# Mutating a nanobody against a Flavobacteriales M20 peptidase

The target was peptidase M20 from Flavobacteriales, represented by a sequence that may be just one of its domains.

Target: MEIPDKLKFEYLLSLDNHIETKGIDNRKETMKKIFEITKKIADLGFGEKDIHGITTDEEVYIKYEKWRKANNV

Starting nanobody: QVQLVESGGGSVQPGESLRLSCQASGRSVDFSAMAWYRQAPGKQRELVARISSSGDTKYGDSAWGRFTISRDNTRNTVYLQMTSLNVEDTAVYYCNGKVGVEGFPGLSFAYWGRGTQVTVSS

Computed backbone of the complex, before any changes:
Amino acid sequence: MEIPDKLKFEYLLSLDNHIETKGIDNRKETMKKIFEITKKIADLGFGEKDIHGITTDEEVYIKYEKWRKANNV
Amino acid sequence: QVQLVESGGGSVQPGESLRLSCQASGRSVDFSAMAWYRQAPGKQRELVARISSSGDTKYGDSAWGRFTISRDNTRNTVYLQMTSLNVEDTAVYYCNGKVGVEGFPGLSFAYWGRGTQVTVSS
Repeated sequence: MEIPDKLKFEYLLSLDNHIETKGIDNRKETMKKIFEITKKIADLGFGEKDIHGITTDEEVYIKYEKWRKANNV
Repeated sequence: QVQLVESGGGSVQPGESLRLSCQASGRSVDFSAMAWYRQAPGKQRELVARISSSGDTKYGDSAWGRFTISRDNTRNTVYLQMTSLNVEDTAVYYCNGKVGVEGFPGLSFAYWGRGTQVTVSS
């Protein structure tokens, strides 16, 4: 069983948004989003190695870029 | 939105040289590492060369001895000098940059370029 593609994409987007966000209050909000998505993935039974693997999978990034454009995010 | 933009690709004959460049557009981002990957038709994407912010380099087997990666931190730019090119070097070359995620030690996000075509033919 794999992490659903949509959750992988939302996770990558949350990291991307956090990296690009400036200001303490705004970064606190983007960090909360990262934790929220991490919890959703963990609730499905996946561990930290599975979540970390999202960021090291080149095929996921290719699909993520297409997903971003399709959803205008 | 950070974007990586490759340039310098093209068609050359065997034995010739090319220099690829990759520059981040948009916001300034401190990449902890930058790299070149390539993908030939029908093959998996493979590492060509990587360079850290401190200048440490690593080369893939296909690039060893012929290619040199270098980095200009002041311009947020990475280069790949390719020499003694042969037909097997024909591929799309992708720029890659890794950024740490503040507040999450050990976690990084990778930015990828759209790629530039390198064609080596007689």

The site was helical, combining nonpolar target residues such as L12, L15, I19, M31, I34 and F35 with Y61 and the polar D16, H18, E20 and R27. The nanobody met it mainly through CDR3, with contributions from CDR1 and the framework. Both chains are numbered sequentially, without an antibody scheme.

All structures and outcomes here were computed; none comes from a binding measurement. Each trial was compared with the working design, the best one up to that point.

## Trial 1: F104M

F104M was predicted to impair binding. In CDR3, F104 had rested against the target's M31, I34 and F35, whereas methionine held only I34. The binder's L107 gained contact with target T55, but that apparently could not replace a broad ring covering the hydrophobic patch.

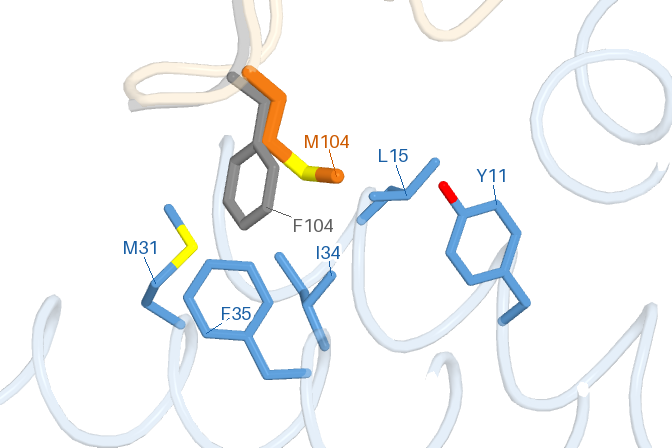
F104M near target Y11, L15, M31, I34 and F35, with the old side chain gray, the new one orange and target residues blue. Each close-up shows one of several predicted models, with close polar atoms joined by dashes; a bond that most other predictions lack is treated as absent in the text.

## Trial 2: Y111D

Y111D was expected to hurt badly. The CDR3 tyrosine had lain against target D16 and hydrogen-bonded to it, and the variant could not be placed reliably. Aspartate probably brought unwelcome negative charge toward D16 and E20.

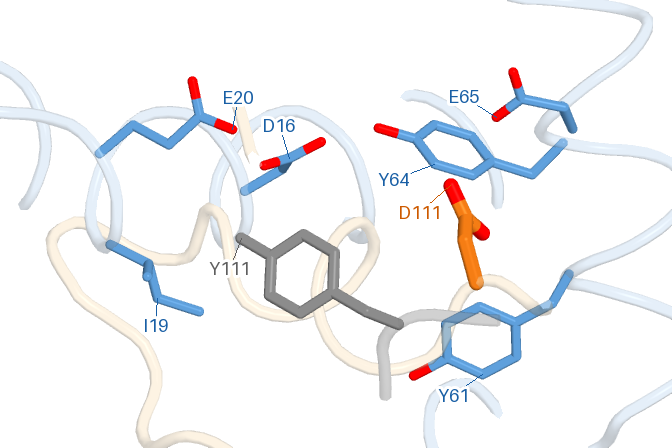
Y111D overlaid on the earlier pose, near target D16, I19, E20 and Y61.

## Trial 3: E102M

With E102M, the nanobody was far less likely to bind, by the model. E102, in CDR3, had formed a salt bridge with target R27 and a backbone hydrogen bond to H18. No dependable pose remained, plausibly because methionine cannot pair with arginine's charge.

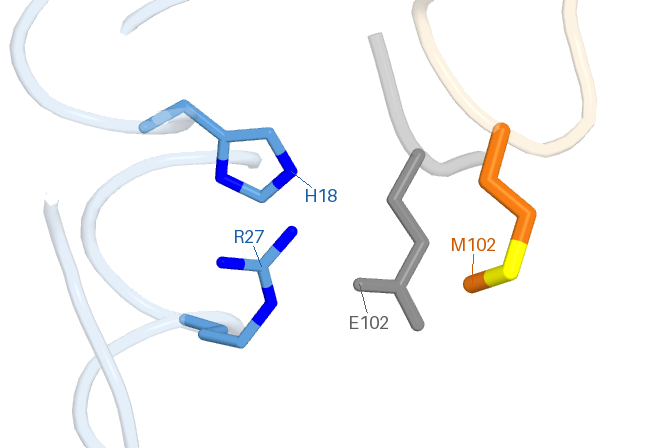
E102M overlaid on the earlier pose, beside target H18 and R27.

## Trial 4: V101M

V101M was predicted to be very harmful. This CDR3 valine had sat against target L15, and its replacement left the binding mode uncertain. A longer, flexible chain may have fitted poorly where a compact one had served.

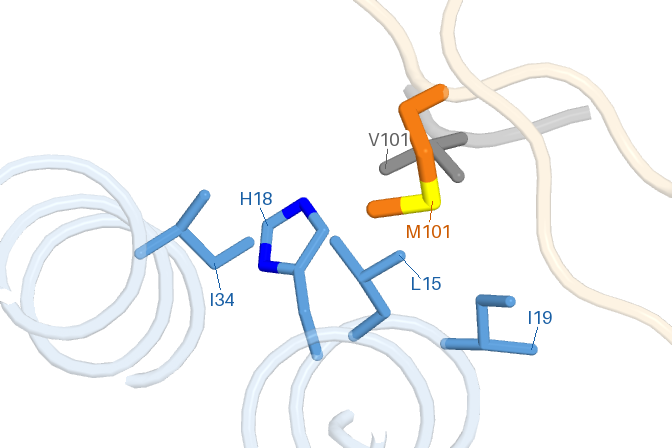
V101M near target L15, H18, I19 and I34.

## Trial 5: G106H

G106H was expected to make little difference. The CDR3 glycine had only grazed target H52, and histidine found no stable partner. The binder's V101 shifted from target L15 to H18, while hydrogen bonds from binder Q1 to target R68 and binder E102 to target H18 disappeared. The mutation was not kept.

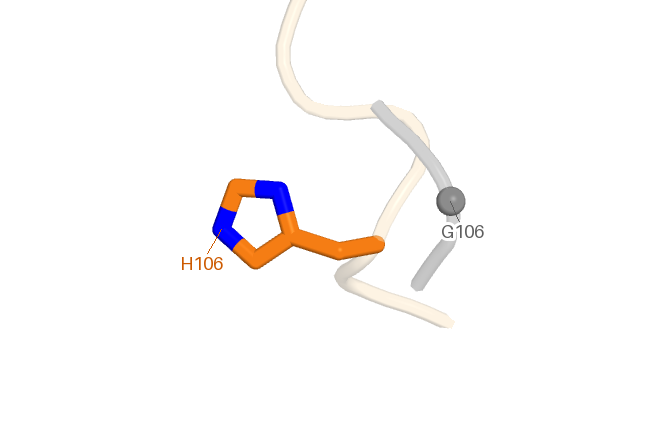
G106H, with no target residue near enough to draw.

## Trial 6: V101A

The V101A variant was expected to be a much weaker binder, and its placement was unresolved. Alanine probably fell short of target L15, which valine had reached. Together with V101M, this suggested a narrow size preference.

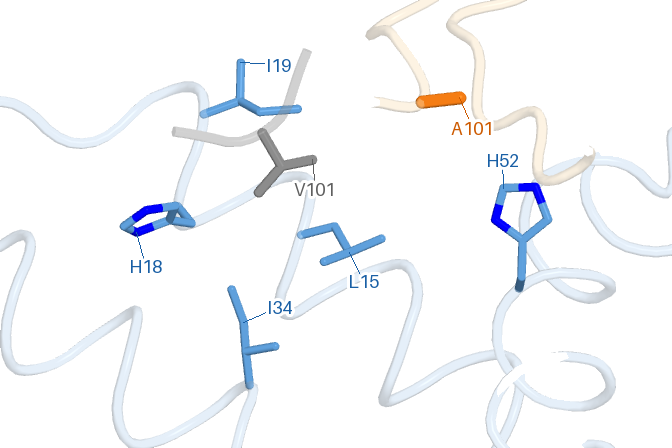
V101A overlaid on the earlier pose, near target L15, H18, I19 and I34.

## Trial 7: F109D

F109D was predicted to impair binding severely. F109 had occupied a central CDR3 position against target L12, L15, D16, I19 and Y61. Aspartate yielded no trustworthy complex, presumably because it put a negative charge among largely nonpolar neighbours and close to D16.

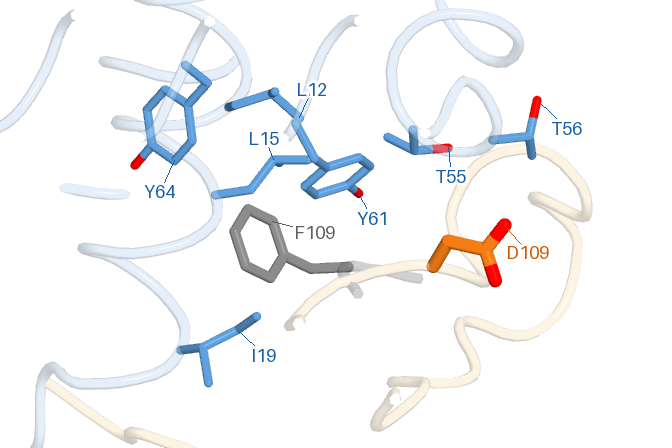
F109D overlaid on the earlier pose, near target L12, L15, I19 and Y61.

## Trial 8: R27H and E102Q

Together, R27H and E102Q made binding far less likely, by the model, and left no reliable pose. The binder's R27, in CDR1, had hydrogen-bonded to the backbone of target E20, while E102 had paired with the target's own R27. Losing that charge pair would fit the E102M result, but neither mutation was tested alone.

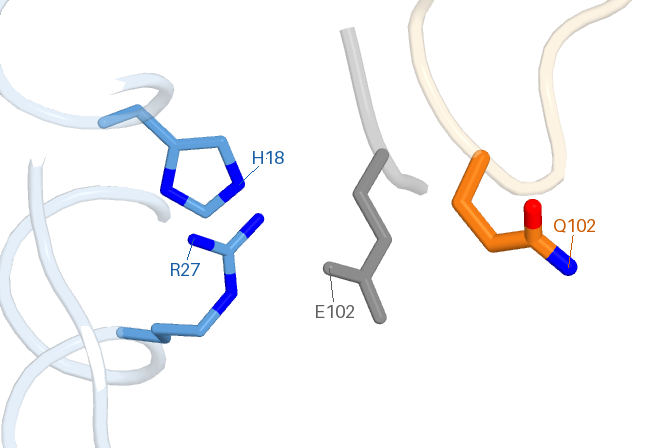
E102Q overlaid on the earlier pose, beside target H18 and R27.

## Trial 9: Y111L

Y111L was also expected to hurt greatly, with no settled pose emerging. Leucine added no charge, so repulsion could not explain both this and Y111D. Both removed the ring and hydroxyl that had engaged target D16, the likelier common cause.

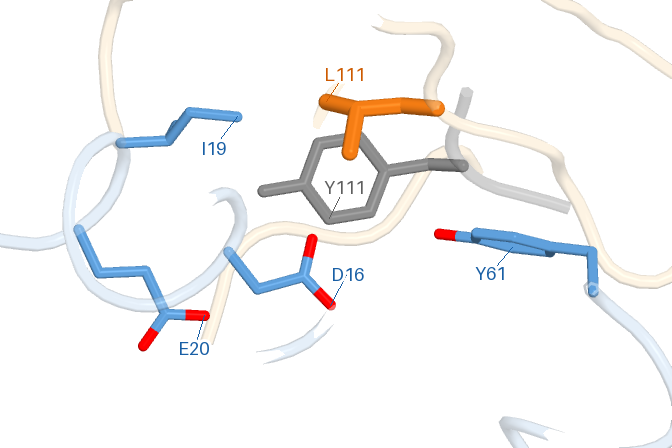
Y111L near target D16, I19, E20 and Y61.

## Trial 10: F109Q

F109Q was predicted to improve binding and became the working design. Glutamine retained phenylalanine's contacts with target L15, D16, I19 and Y61, and added hydrogen bonds to D16, Y61 and the L12 backbone. Its neutral amide seemed to satisfy polar groups that the ring could only cover. Elsewhere, framework R45 gained contact with target E58, and framework V2 lost its backbone hydrogen bond to target E20.

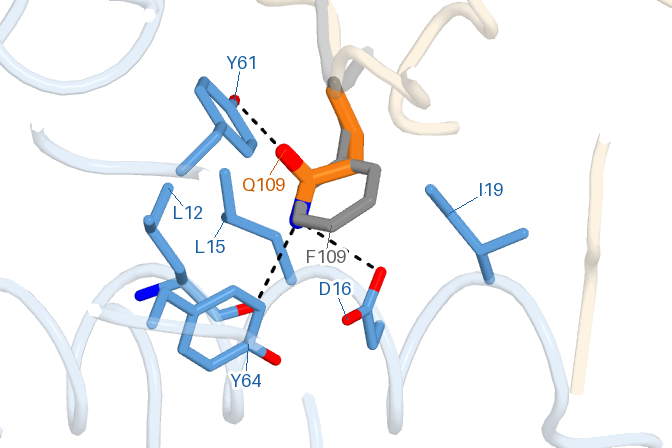
F109Q among target L12, L15, D16, I19 and Y61.

## Trial 11: K98S and L107Y

Combining K98S and L107Y was predicted to be highly harmful. Both CDR3 residues had been peripheral, K98 brushing target T55 and L107 brushing Y11, L15 and T55. The variant could not be positioned with confidence. Those slight contacts did not explain the loss, and neither mutation could be singled out.

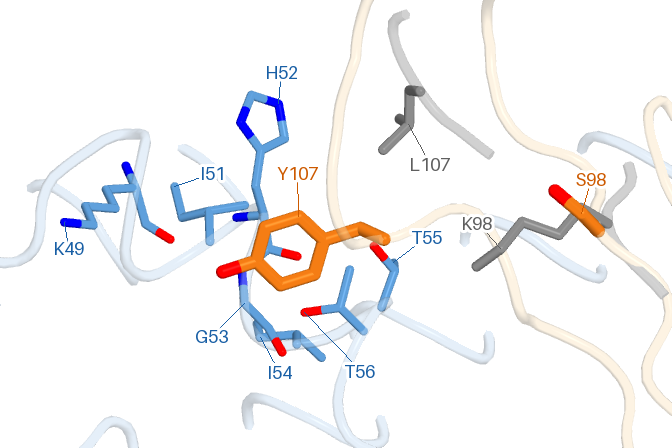
L107Y and K98S overlaid on the earlier pose, near target H52, T55 and T56.

## Trial 12: L107V

L107V was expected to help, and it was carried forward. Where leucine had by now only skimmed target Y11, L15 and T55, valine settled against L15. The shorter, branched side chain probably fitted that nonpolar surface more snugly.

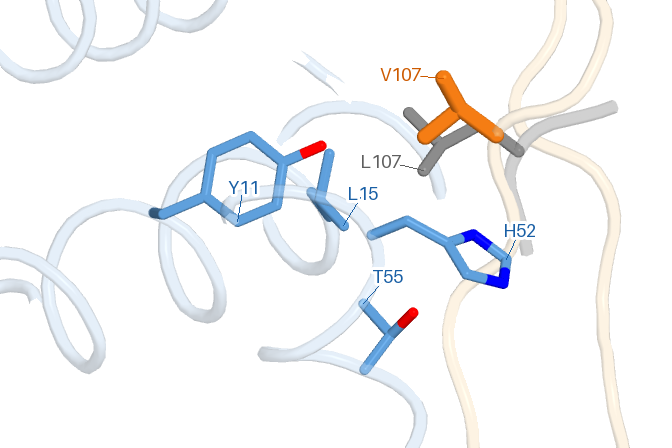
L107V near target Y11, L15, H52 and T55.

## Trial 13: A33S

A33S was predicted to be harmless but no help, and was not retained. Neither alanine nor serine at this CDR1 position made lasting contact with the target.

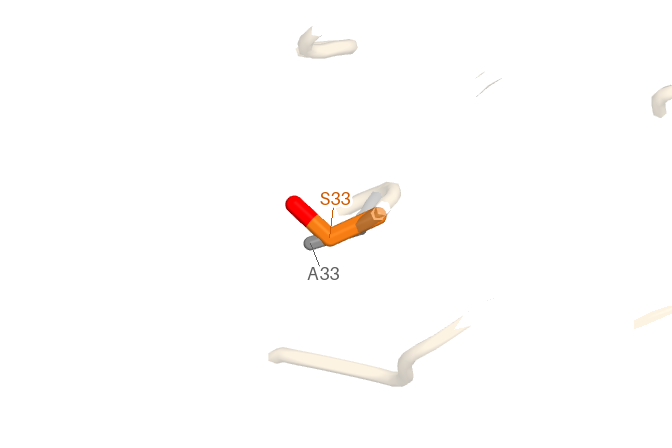
A33S, with no target residue within drawing range.

## Trial 14: V107P

By the model, V107P left the nanobody much less likely to bind. Valine's contact with target L15 gave way to an uncertain pose. Proline restricts the backbone and lacks an amide hydrogen, so it may have distorted CDR3.

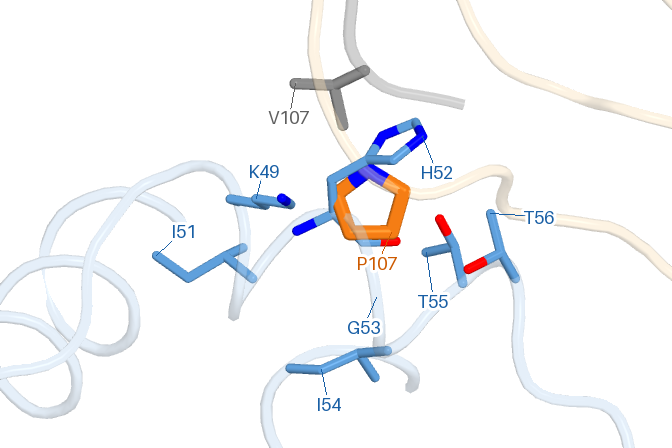
V107P overlaid on the earlier pose, near target H52, T55 and T56.

## Trial 15: Q109I

Q109I was expected to give a far weaker binder. Isoleucine touched target L12, D16, I19 and Y61, but lost L15 and glutamine's hydrogen bonds to D16, Y61 and the L12 backbone. Nonpolar contact alone apparently could not replace the amide's interactions.

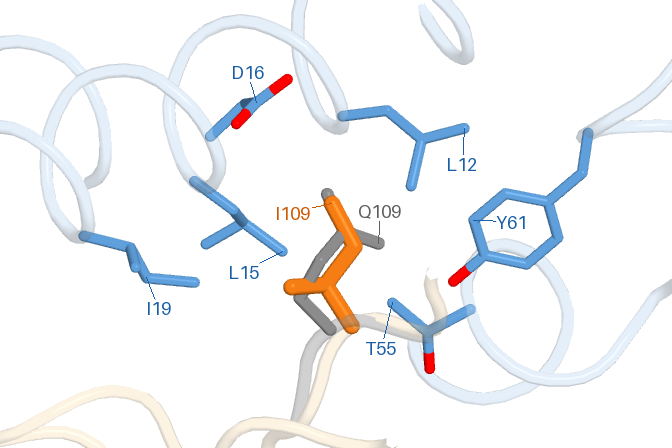
Q109I among target L12, L15, D16, I19 and Y61.

## Trial 16: G106E and Y111R

The pairing of G106E with Y111R was predicted to impair binding substantially. Binder E106, like the glycine, hardly reached target H52. R111 exchanged tyrosine's hydrogen bond to target D16 for salt bridges with D16 and E20. Those attractive-looking contacts did not explain the result, and either mutation could have been responsible.

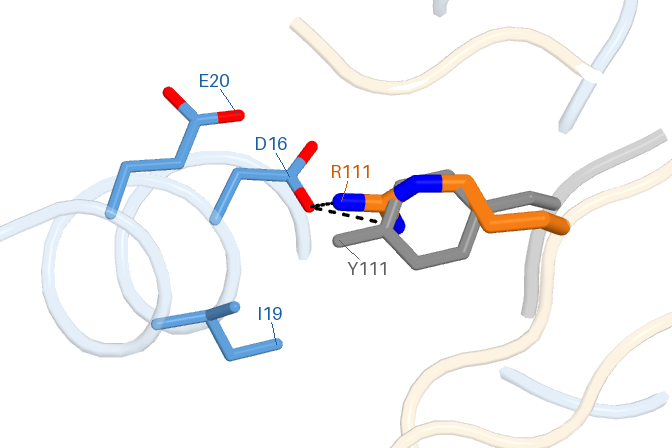
Y111R beside target D16, I19 and E20.

## Trial 17: R27S and G100K

R27S with G100K was expected to produce a stronger binder, and both entered the working design. The binder's R27 had lain against target E20 and hydrogen-bonded to its backbone, but also sat near the positive K22. Serine only brushed E20, and CDR3 position 100 had no persistent target contact before or after. Relief of repulsion from K22 was plausible, though the mutations were never separated.

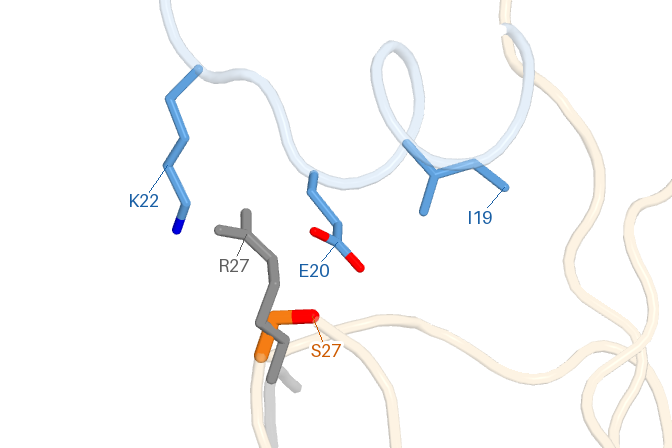
Binder R27S near target I19, E20 and K22.

## Trial 18: S108E

S108E was predicted to be essentially neutral and was left out. The CDR3 serine had lightly touched target L15 and T55, while glutamate grazed only T55, forming no charge pair.

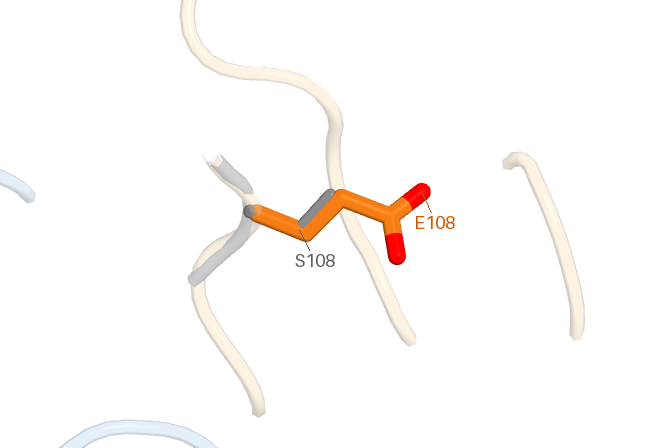
S108E, with no target residue close enough to show.

## Trial 19: A33S

Tried on the updated working design, A33S was again expected neither to help nor to hurt. The position still made no consistent target contact, and alanine stayed.

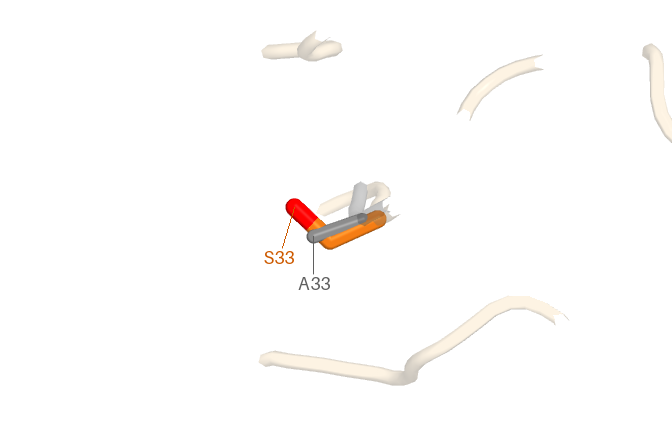
A33S, with no target residue near enough to appear.

## The final design

The best design came from trial 17 and carried R27S, G100K, L107V and F109Q. It was predicted to bind far better than the starting nanobody, with a confidently modelled interface.

Final nanobody: QVQLVESGGGSVQPGESLRLSCQASGSSVDFSAMAWYRQAPGKQRELVARISSSGDTKYGDSAWGRFTISRDNTRNTVYLQMTSLNVEDTAVYYCNGKVKVEGFPGVSQAYWGRGTQVTVSS

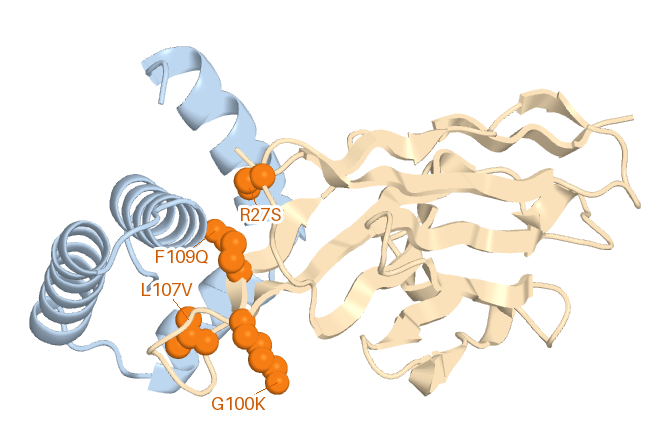
The final complex, with the target pale blue, the binder pale orange and side chains changed from the start as orange spheres.

## What this target wants from a binder

The predictions favored a CDR3 that covered the nonpolar surface while satisfying the polar groups around it. On the binder, that meant an aromatic F104 against target M31, I34 and F35, and compact valines at 101 and 107 against target L15. Position 109 did best with glutamine, whose amide bonded to target D16, Y61 and the L12 backbone. Acidic E102 paired with target R27, and Y111 offered its hydroxyl to target D16.

Supporting contacts, never tested by mutation, came from binder V99 on target I19, A110 on Y61, and the framework: Q1 and V2 at target E20, R45 at E58, and W112 at E58 and Y61. Framework R114 remained near the like-charged target K69.

The predictions argued against methionine at binder position 104, resizing V101, neutralizing E102, replacing Y111, proline at 107, and aspartate or isoleucine at 109. The single substitutions at 33, 106 and 108, which had little or no target contact, offered no predicted gain.